Reading a nanobody interface on a Streptomyces PLAT domain

The surface this nanobody covers is mostly a face of beta strands, rich in valine, alanine, glycine and threonine and bordered by loops. It belongs to a PLAT domain-containing protein from an unclassified Streptomyces. Every structure and outcome here is a computed prediction, with no binding experiment behind it.

Target sequence: MDEDAFVESGVTTVGEGTRNLSSLTKGKRYEAVVACVGTGAVNVTIGSTPARTQNCDGNAVTYRIQSAPADLTLIIKGSPGASGAVAWQINEEQGH

Starting nanobody, numbered sequentially rather than by an antibody scheme: EVQLQASGGGLVQPGGSLRLSCAASGITSSIEMMSWYRQAPGKQREVVATITRGGKTYYQDSVEGRFTISRDMAKNTVYLQMNSLKPEDTAVYFCNALTLRGGIRFYWGQGTQVTVSS

Predicted structure:
């Protein structure tokens, strides 16, 4: 990852979860990368999109943000019975 | 080349103590989080304790108050002090390092066996 593309990142536990608000450039492309390691799964909600379930198996999942709002909410909540660590990262989408 | 070397396991009686260590080498990005995991036979791997770059710690409920995670910043080494050990703590213990720069990456060490038995 190019450091100039970096916007925000954080780490937390599955039980604590996170609700992060980022100031982005409206209309630009971004990505949210989420990884979870432990037991069970987390539910990932990005802006107004439906929540997506992601297993805590150590694989990173990239969620593309095709046209960003000025303020983006990233919510990560553990599913019932889940435990472990969560890392997340918001970056400007790099050219292909 | 990235290497995480876990050590300090062994056989101990209930109520005893062990100190695990895990040294990380070859990681060029800042390590944002280091964790200890364990896996008992027939069970899923589970997180035991986590420490962030900023020093915040998290513990599994069953070990809180008995286990202490700590980190030596100068040596890129994480420790797990395990006190008041119980038979249910018997497992292979693994360390893990997480970096965020250049993409989210997890690095795993080889496990060290902890056996708590009379």
């Amino acid at each position: 990852m190019d450091e100039d593309a970096f916007v925000e990142s954080g780490v937390t536990t599955v039980g604590e979860g996170t609700r992060n608000l980022s100031s982005l450039t409206k209309g630009k492309r971004y990505e949210a990368v989420v990884a979870c390691v432990g037991t069970g799964a987390v539910n990932v909600t990005i802006g107004s999109t439906p929540a997506r379930t992601q297993n805590c198996d150590g694989n990173a999942v990239t969620y593309r943000i095709q046209s960003a709002p000025a303020d983006l909410t990233l919510i990560i909540k553990g599913s019932p019975g889940a435990s472990g660590a969560v890392a997340w990262q918001i970056n400007e989408e790099q050219g292909h | 080349e990235v290497q995480l070397q876990a050590s300090g396991g062994g056989l101990v009686q209930p109520g005893g103590s062990l100190r695990l260590s895990c040294a990380a080498s070859g990681i060029t990005s800042s390590i944002e989080m280091m964790s200890w995991y364990r896996q008992a036979p027939g069970k899923q791997r589970e997180v035991v304790a986590t420490i962030t770059r900023g020093g915040k710690t998290y513990y599994q409920d069953s070990v809180e108050g008995r286990f202490t995670i700590s980190r030596d910043m100068a040596k890129n080494t994480v420790y797990l002090q395990m006190n008041s050990l119980k038979p249910e703590d018997t497992a292979v213990y693994f360390c893990n390092a997480l970096t965020l720069r250049g993409g989210i990456r997890f690095y795993w060490g080889q496990g060290t066996q902890v056996t708590v038995s009379s």

At the start, CDR3 lays Leu98, Ile104 and Phe106 across the strands, while its Leu100 makes a backbone hydrogen bond to target Gln89. Met33 in CDR1 rests on target Val11 and Ala85. In CDR2, Tyr58 meets target Thr13, and Lys56 forms a salt bridge with target Glu16. Each round mutates the running best and is compared with it.

Round 1 combines L100I and G103D in CDR3, and the pair is predicted to bind more weakly. Ile100 only grazes target Gln89, losing the backbone hydrogen bond, and Asp103 gives up glycine's faint contacts with target Met1 and Gln89. Either isoleucine's branching near the backbone or the loss of a flexible glycine could unsettle the loop.

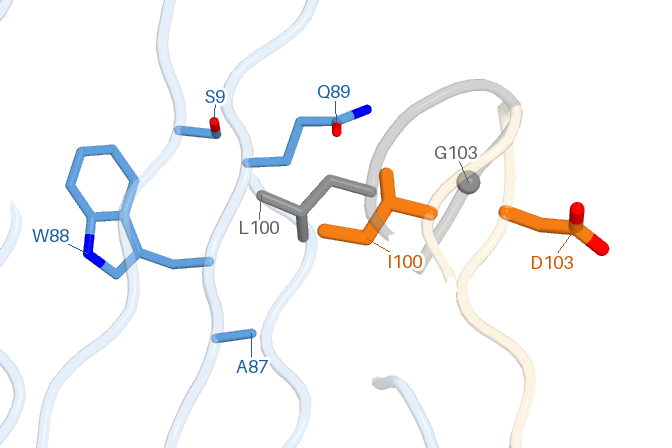
L100I and G103D near target Ser9, Ala87, Trp88 and Gln89, with old side chains gray, new ones orange and target residues blue. Dashes in these pictures mark polar contacts in a single prediction; only those that persist from model to model count as bonds in the text.

Round 2 tries L100H, a large predicted loss. Leucine's backbone bond to target Gln89 gives way to a complex that cannot be modelled reliably. A rigid, polar ring may fit poorly here, but there are no dependable contacts to confirm that.

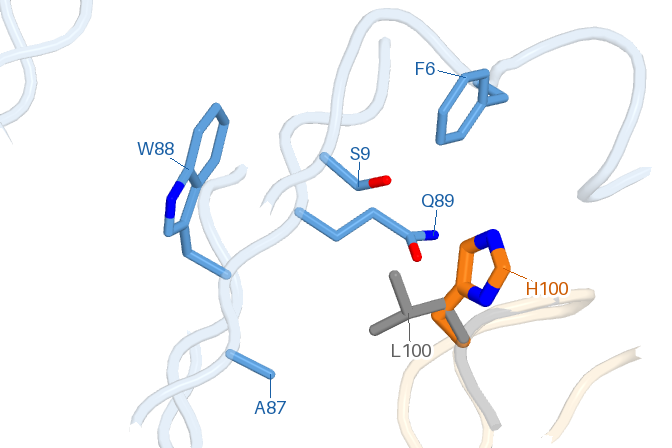
L100H with target Phe6, Ser9, Ala87, Trp88 and Gln89.

Round 3 makes I104F in CDR3, which outperforms in silico and becomes the running best. Phenylalanine keeps isoleucine's contacts with target Val33, Ala35, Ala87, Trp88 and Gln89, and also reaches Ala60. A broad ring plausibly covers this low, greasy patch more fully. Elsewhere, binder Met33 trades target Ala85 for Val37, Tyr58 trades target Thr13 for Gly38, and Leu100 loses its bond to Gln89.

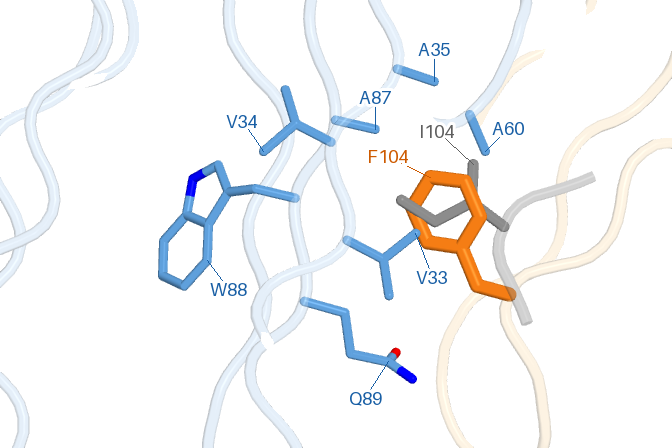
I104F among target Val33, Ala35, Ala60, Ala87 and Trp88.

In round 4, F104E is expected to hurt. Glutamate holds none of the ring's contacts, and the nanobody shifts on the target. The likely reason is that a carboxylate is costly to strip of water against valine and alanine.

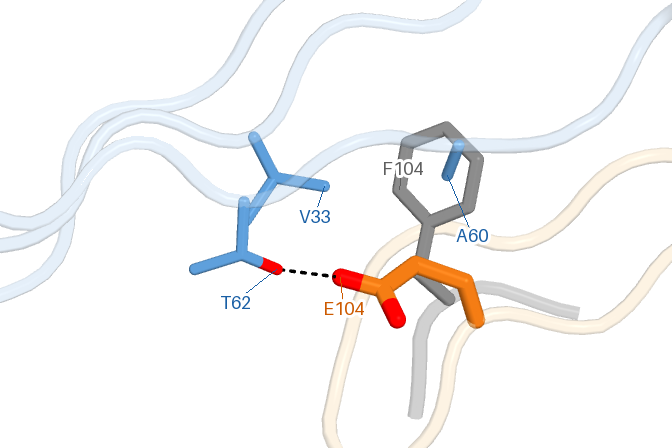
F104E near target Val33, Ala60 and Thr62, with the old binder laid onto the new pose.

Round 5 pairs Y58L in CDR2 with G102F in CDR3 and underperforms in silico. Tyr58 lies against target Gly38, Ser83 and Gly84 and hydrogen bonds to Thr39, whereas leucine meets Thr13 and Ala85. Phe102 firms up glycine's slight contact with target Met1 and Glu3. That added packing brings no net benefit, though the blame cannot be divided between the mutations.

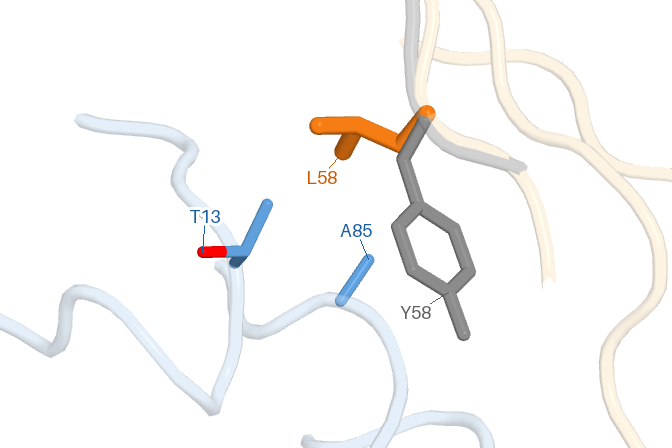
Y58L beside target Thr13 and Ala85, with the old binder laid onto the new pose.

Round 6 puts R101E and G103D into CDR3, for a predicted loss. Arg101 leans on target Phe6 and bonds through its backbone to Gln89, but glutamate merely brushes Ser9 and Gln89. Asp103 again finds no lasting partner. Added negative charge may sit badly near the target's acidic N-terminus.

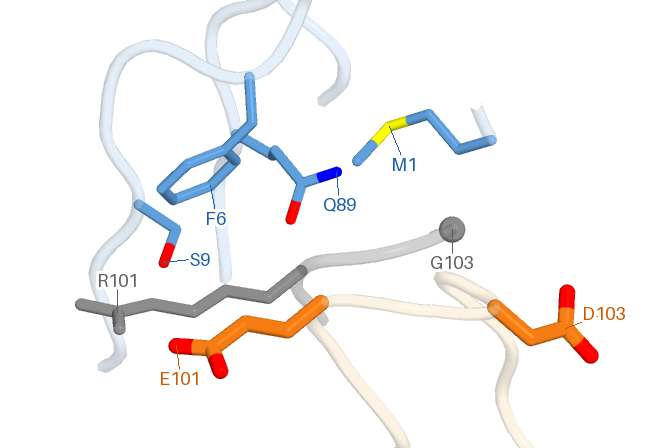
R101E and G103D near target Met1, Phe6, Ser9 and Gln89.

Round 7's F106L, also in CDR3, is predicted to bind more weakly. The ring covers target Ala35 and Gly58, while leucine moves over to Asn59 and Ala60. It may be that leucine gives up that fit without offering anything equivalent, so being hydrophobic is not enough here.

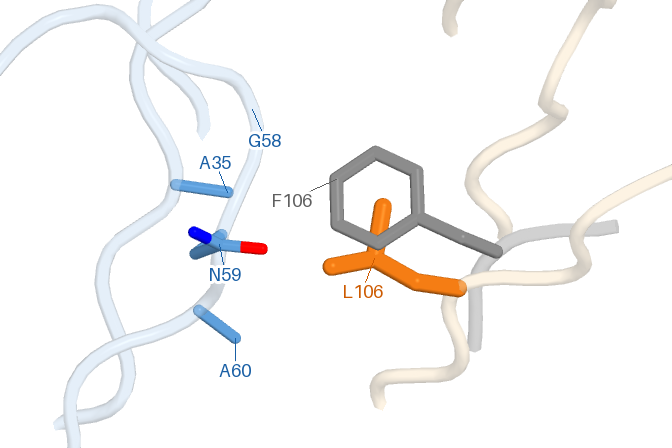
F106L with target Ala35, Gly58, Asn59 and Ala60.

Round 8 brings T50S and Y58H into CDR2, and the design underperforms badly in silico. Before the change, Thr50 lightly touches target Val37 and Ala85, and Tyr58 engages the loops around Gly38 and Ser83. Afterwards no trustworthy binding arrangement emerges, so contacts cannot say which mutation is responsible.

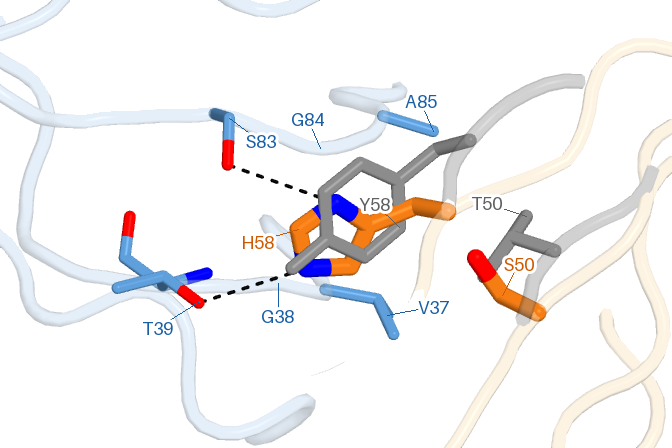
T50S and Y58H near target Val37, Gly38, Thr39, Ser83 and Ala85.

Round 9 combines R101E with G103K, which is expected to hurt. Glu101 loses arginine's hold on target Phe6 and Gln89, and Lys103 only skims target Asp4, Glu31 and Gln89. New contacts from binder Glu32 to target Val11 and binder Met33 to target Ala85 do not compensate. With either charge at 103 faring poorly, suspicion falls on losing the arginine, the glycine or both.

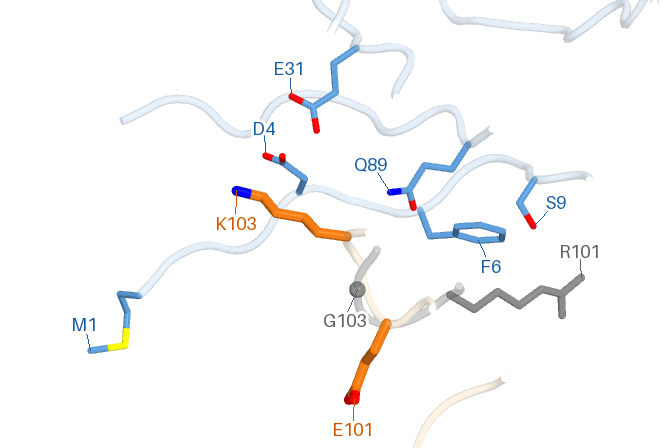
R101E and G103K near target Asp4, Phe6, Glu31 and Gln89.

Round 10 tests R101Y alone and gives a predicted loss. Tyrosine keeps neither the Phe6 contact nor the Gln89 bond. Binder Leu100 regains its own bond to Gln89, but Tyr58 leaves target Gly38 and Thr39 for Ala85. This isolated change suggests that arginine's long, flexible, positive side chain is useful at this edge.

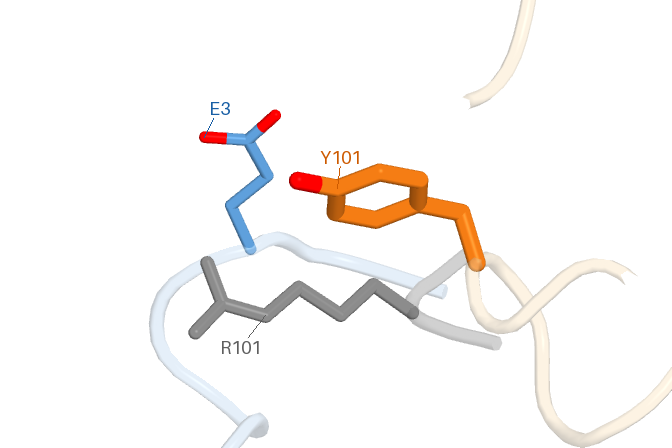
R101Y near target Glu3, with the old binder laid onto the new pose.

Round 11, Y58W with L100I, leaves predicted binding essentially unchanged, and the running best stands. Tryptophan covers much the same loop surface as tyrosine, hydrogen bonding to target Ser83 instead of Thr39. Ile100 touches target Ser9 just as leucine does. Both swaps look tolerable in this pose, although opposing effects could be cancelling.

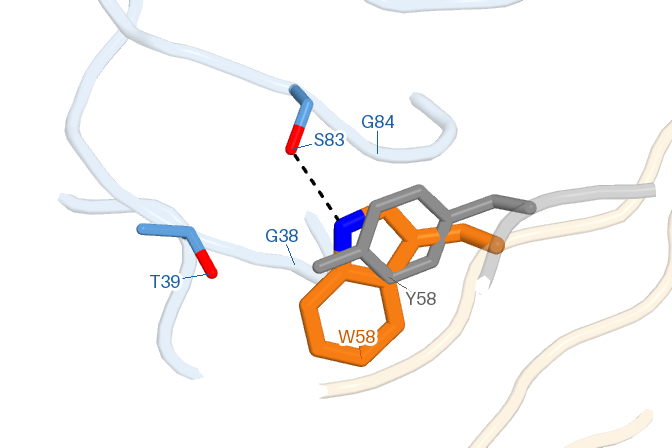
Y58W against target Gly38, Thr39, Ser83 and Gly84.

With L100F in round 12, the design is predicted to bind far more weakly. Leucine rests against target Ser9, while the phenylalanine variant has no credible modelled placement. Since histidine behaves the same way, ring shape or bulk seems a better explanation than polarity.

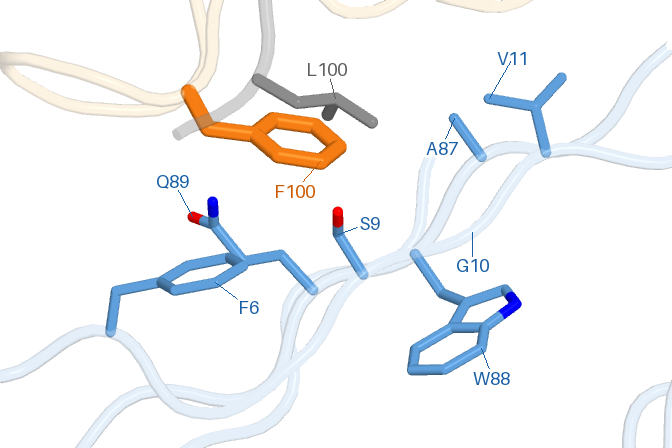
L100F with target Phe6, Ser9, Val11, Ala87 and Gln89.

Round 13 introduces F104K, a steep predicted loss. The ring's spread of contacts from target Val33 to Trp88 is replaced by a complex too uncertain to interpret. Together with glutamate, this suggests the patch rejects charge of either sign.

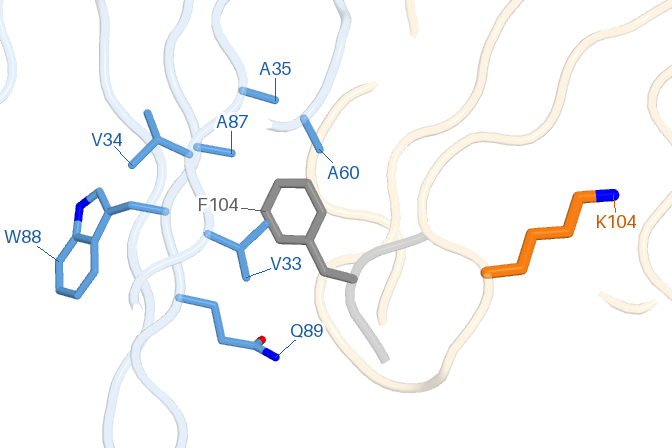
F104K by target Val33, Ala35, Ala60, Ala87 and Trp88, with the variant laid onto the earlier design's pose.

Round 14 makes M33I in CDR1, a predicted gain that is carried forward alongside Phe104. Methionine touches target Val37, whereas isoleucine settles on Val11 and Ala85, and neighboring binder Glu32 also reaches Val11. A compact, branched side chain probably nests among these small residues with less flexibility to give up.

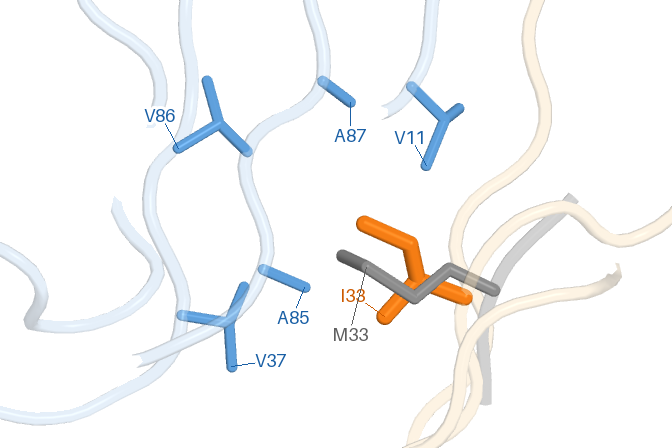
M33I among target Val11, Val37, Ala85, Val86 and Ala87.

Round 15 pairs Y58V with F106N, is predicted to bind much more tightly, and becomes the running best. Val58 abandons tyrosine's hydrogen bonds to target Thr39 and sits against Thr13 and Gly84. Asn106 exchanges ring packing on target Ala35 and Gly58 for a hydrogen bond to the Gly58 backbone. The nanobody shifts, so that Ile33 adds target Val37 and Val86 and Glu32 moves to target Ala87, while Leu100 leaves Ser9 and Phe104 leaves target Val33. Removing both rings may let the binder seat better, but neither mutation can claim the gain alone.

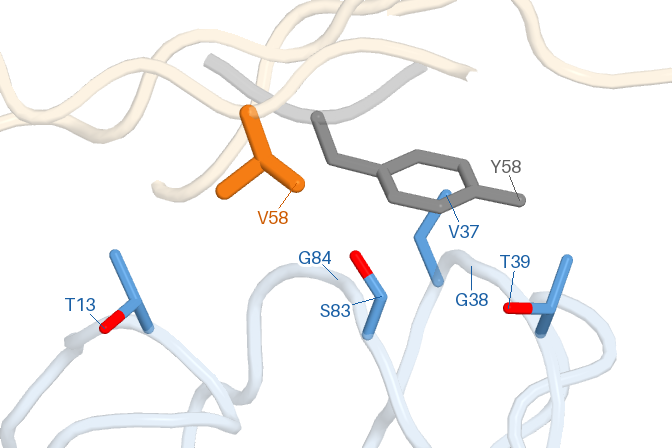
Y58V near target Thr13, Gly38, Thr39, Ser83 and Gly84.

Round 16 combines E32I in CDR1 with L100I and underperforms in silico. Glu32 rests on target Ala87, but isoleucine only grazes it and Val11. Leu100, now lying along target Ala87, Trp88 and Gln89 with a backbone bond to Gln89, becomes an isoleucine that keeps just the Gln89 packing. Binder Ile33 also loses target Val37, Val86 and Ala87, and extra contacts from Phe104 apparently fail to make up the difference.

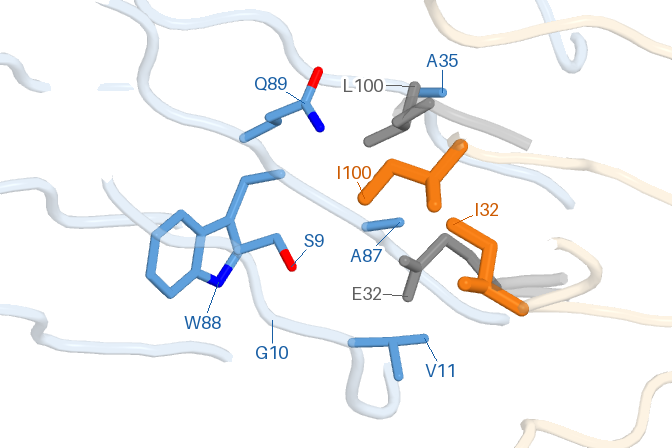
E32I and L100I near target Val11, Ala87, Trp88 and Gln89.

The overall best is the round 15 design, carrying M33I, Y58V, I104F and F106N. It is predicted to bind much more tightly than the start, and its interface is modelled with confidence.

Final sequence: EVQLQASGGGLVQPGGSLRLSCAASGITSSIEIMSWYRQAPGKQREVVATITRGGKTVYQDSVEGRFTISRDMAKNTVYLQMNSLKPEDTAVYFCNALTLRGGFRNYWGQGTQVTVSS

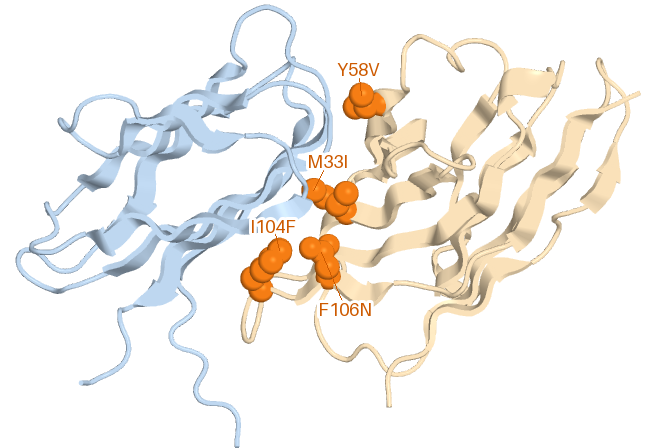
The final complex, with the target pale blue, the binder pale orange and side chains that differ from the start as orange spheres.

For this target, the predictions favor well-fitted hydrophobic side chains over the strands and polar contacts around them. Binder position 33 suits a compact isoleucine among target Val11, Val37 and Ala85 through Ala87. Position 104 suits phenylalanine over target Ala35, Asn59 and Ala60. Leu100 and Arg101 are worth keeping for their backbone bonds to target Gln89 and their packing on Trp88 and Phe6, respectively. Binder Lys56 pairs with target Glu16 at both start and finish, though it is never varied. Val58 and Asn106 are favored as a pair, one lying against target Thr13 and the other bonding to the target Gly58 backbone.

The predictions argue against charge at binder position 104, rings at 100, tyrosine at 101 and leucine at 106. Glutamate at 101 and charged replacements for Gly103 also look unpromising, although they appear only in combinations.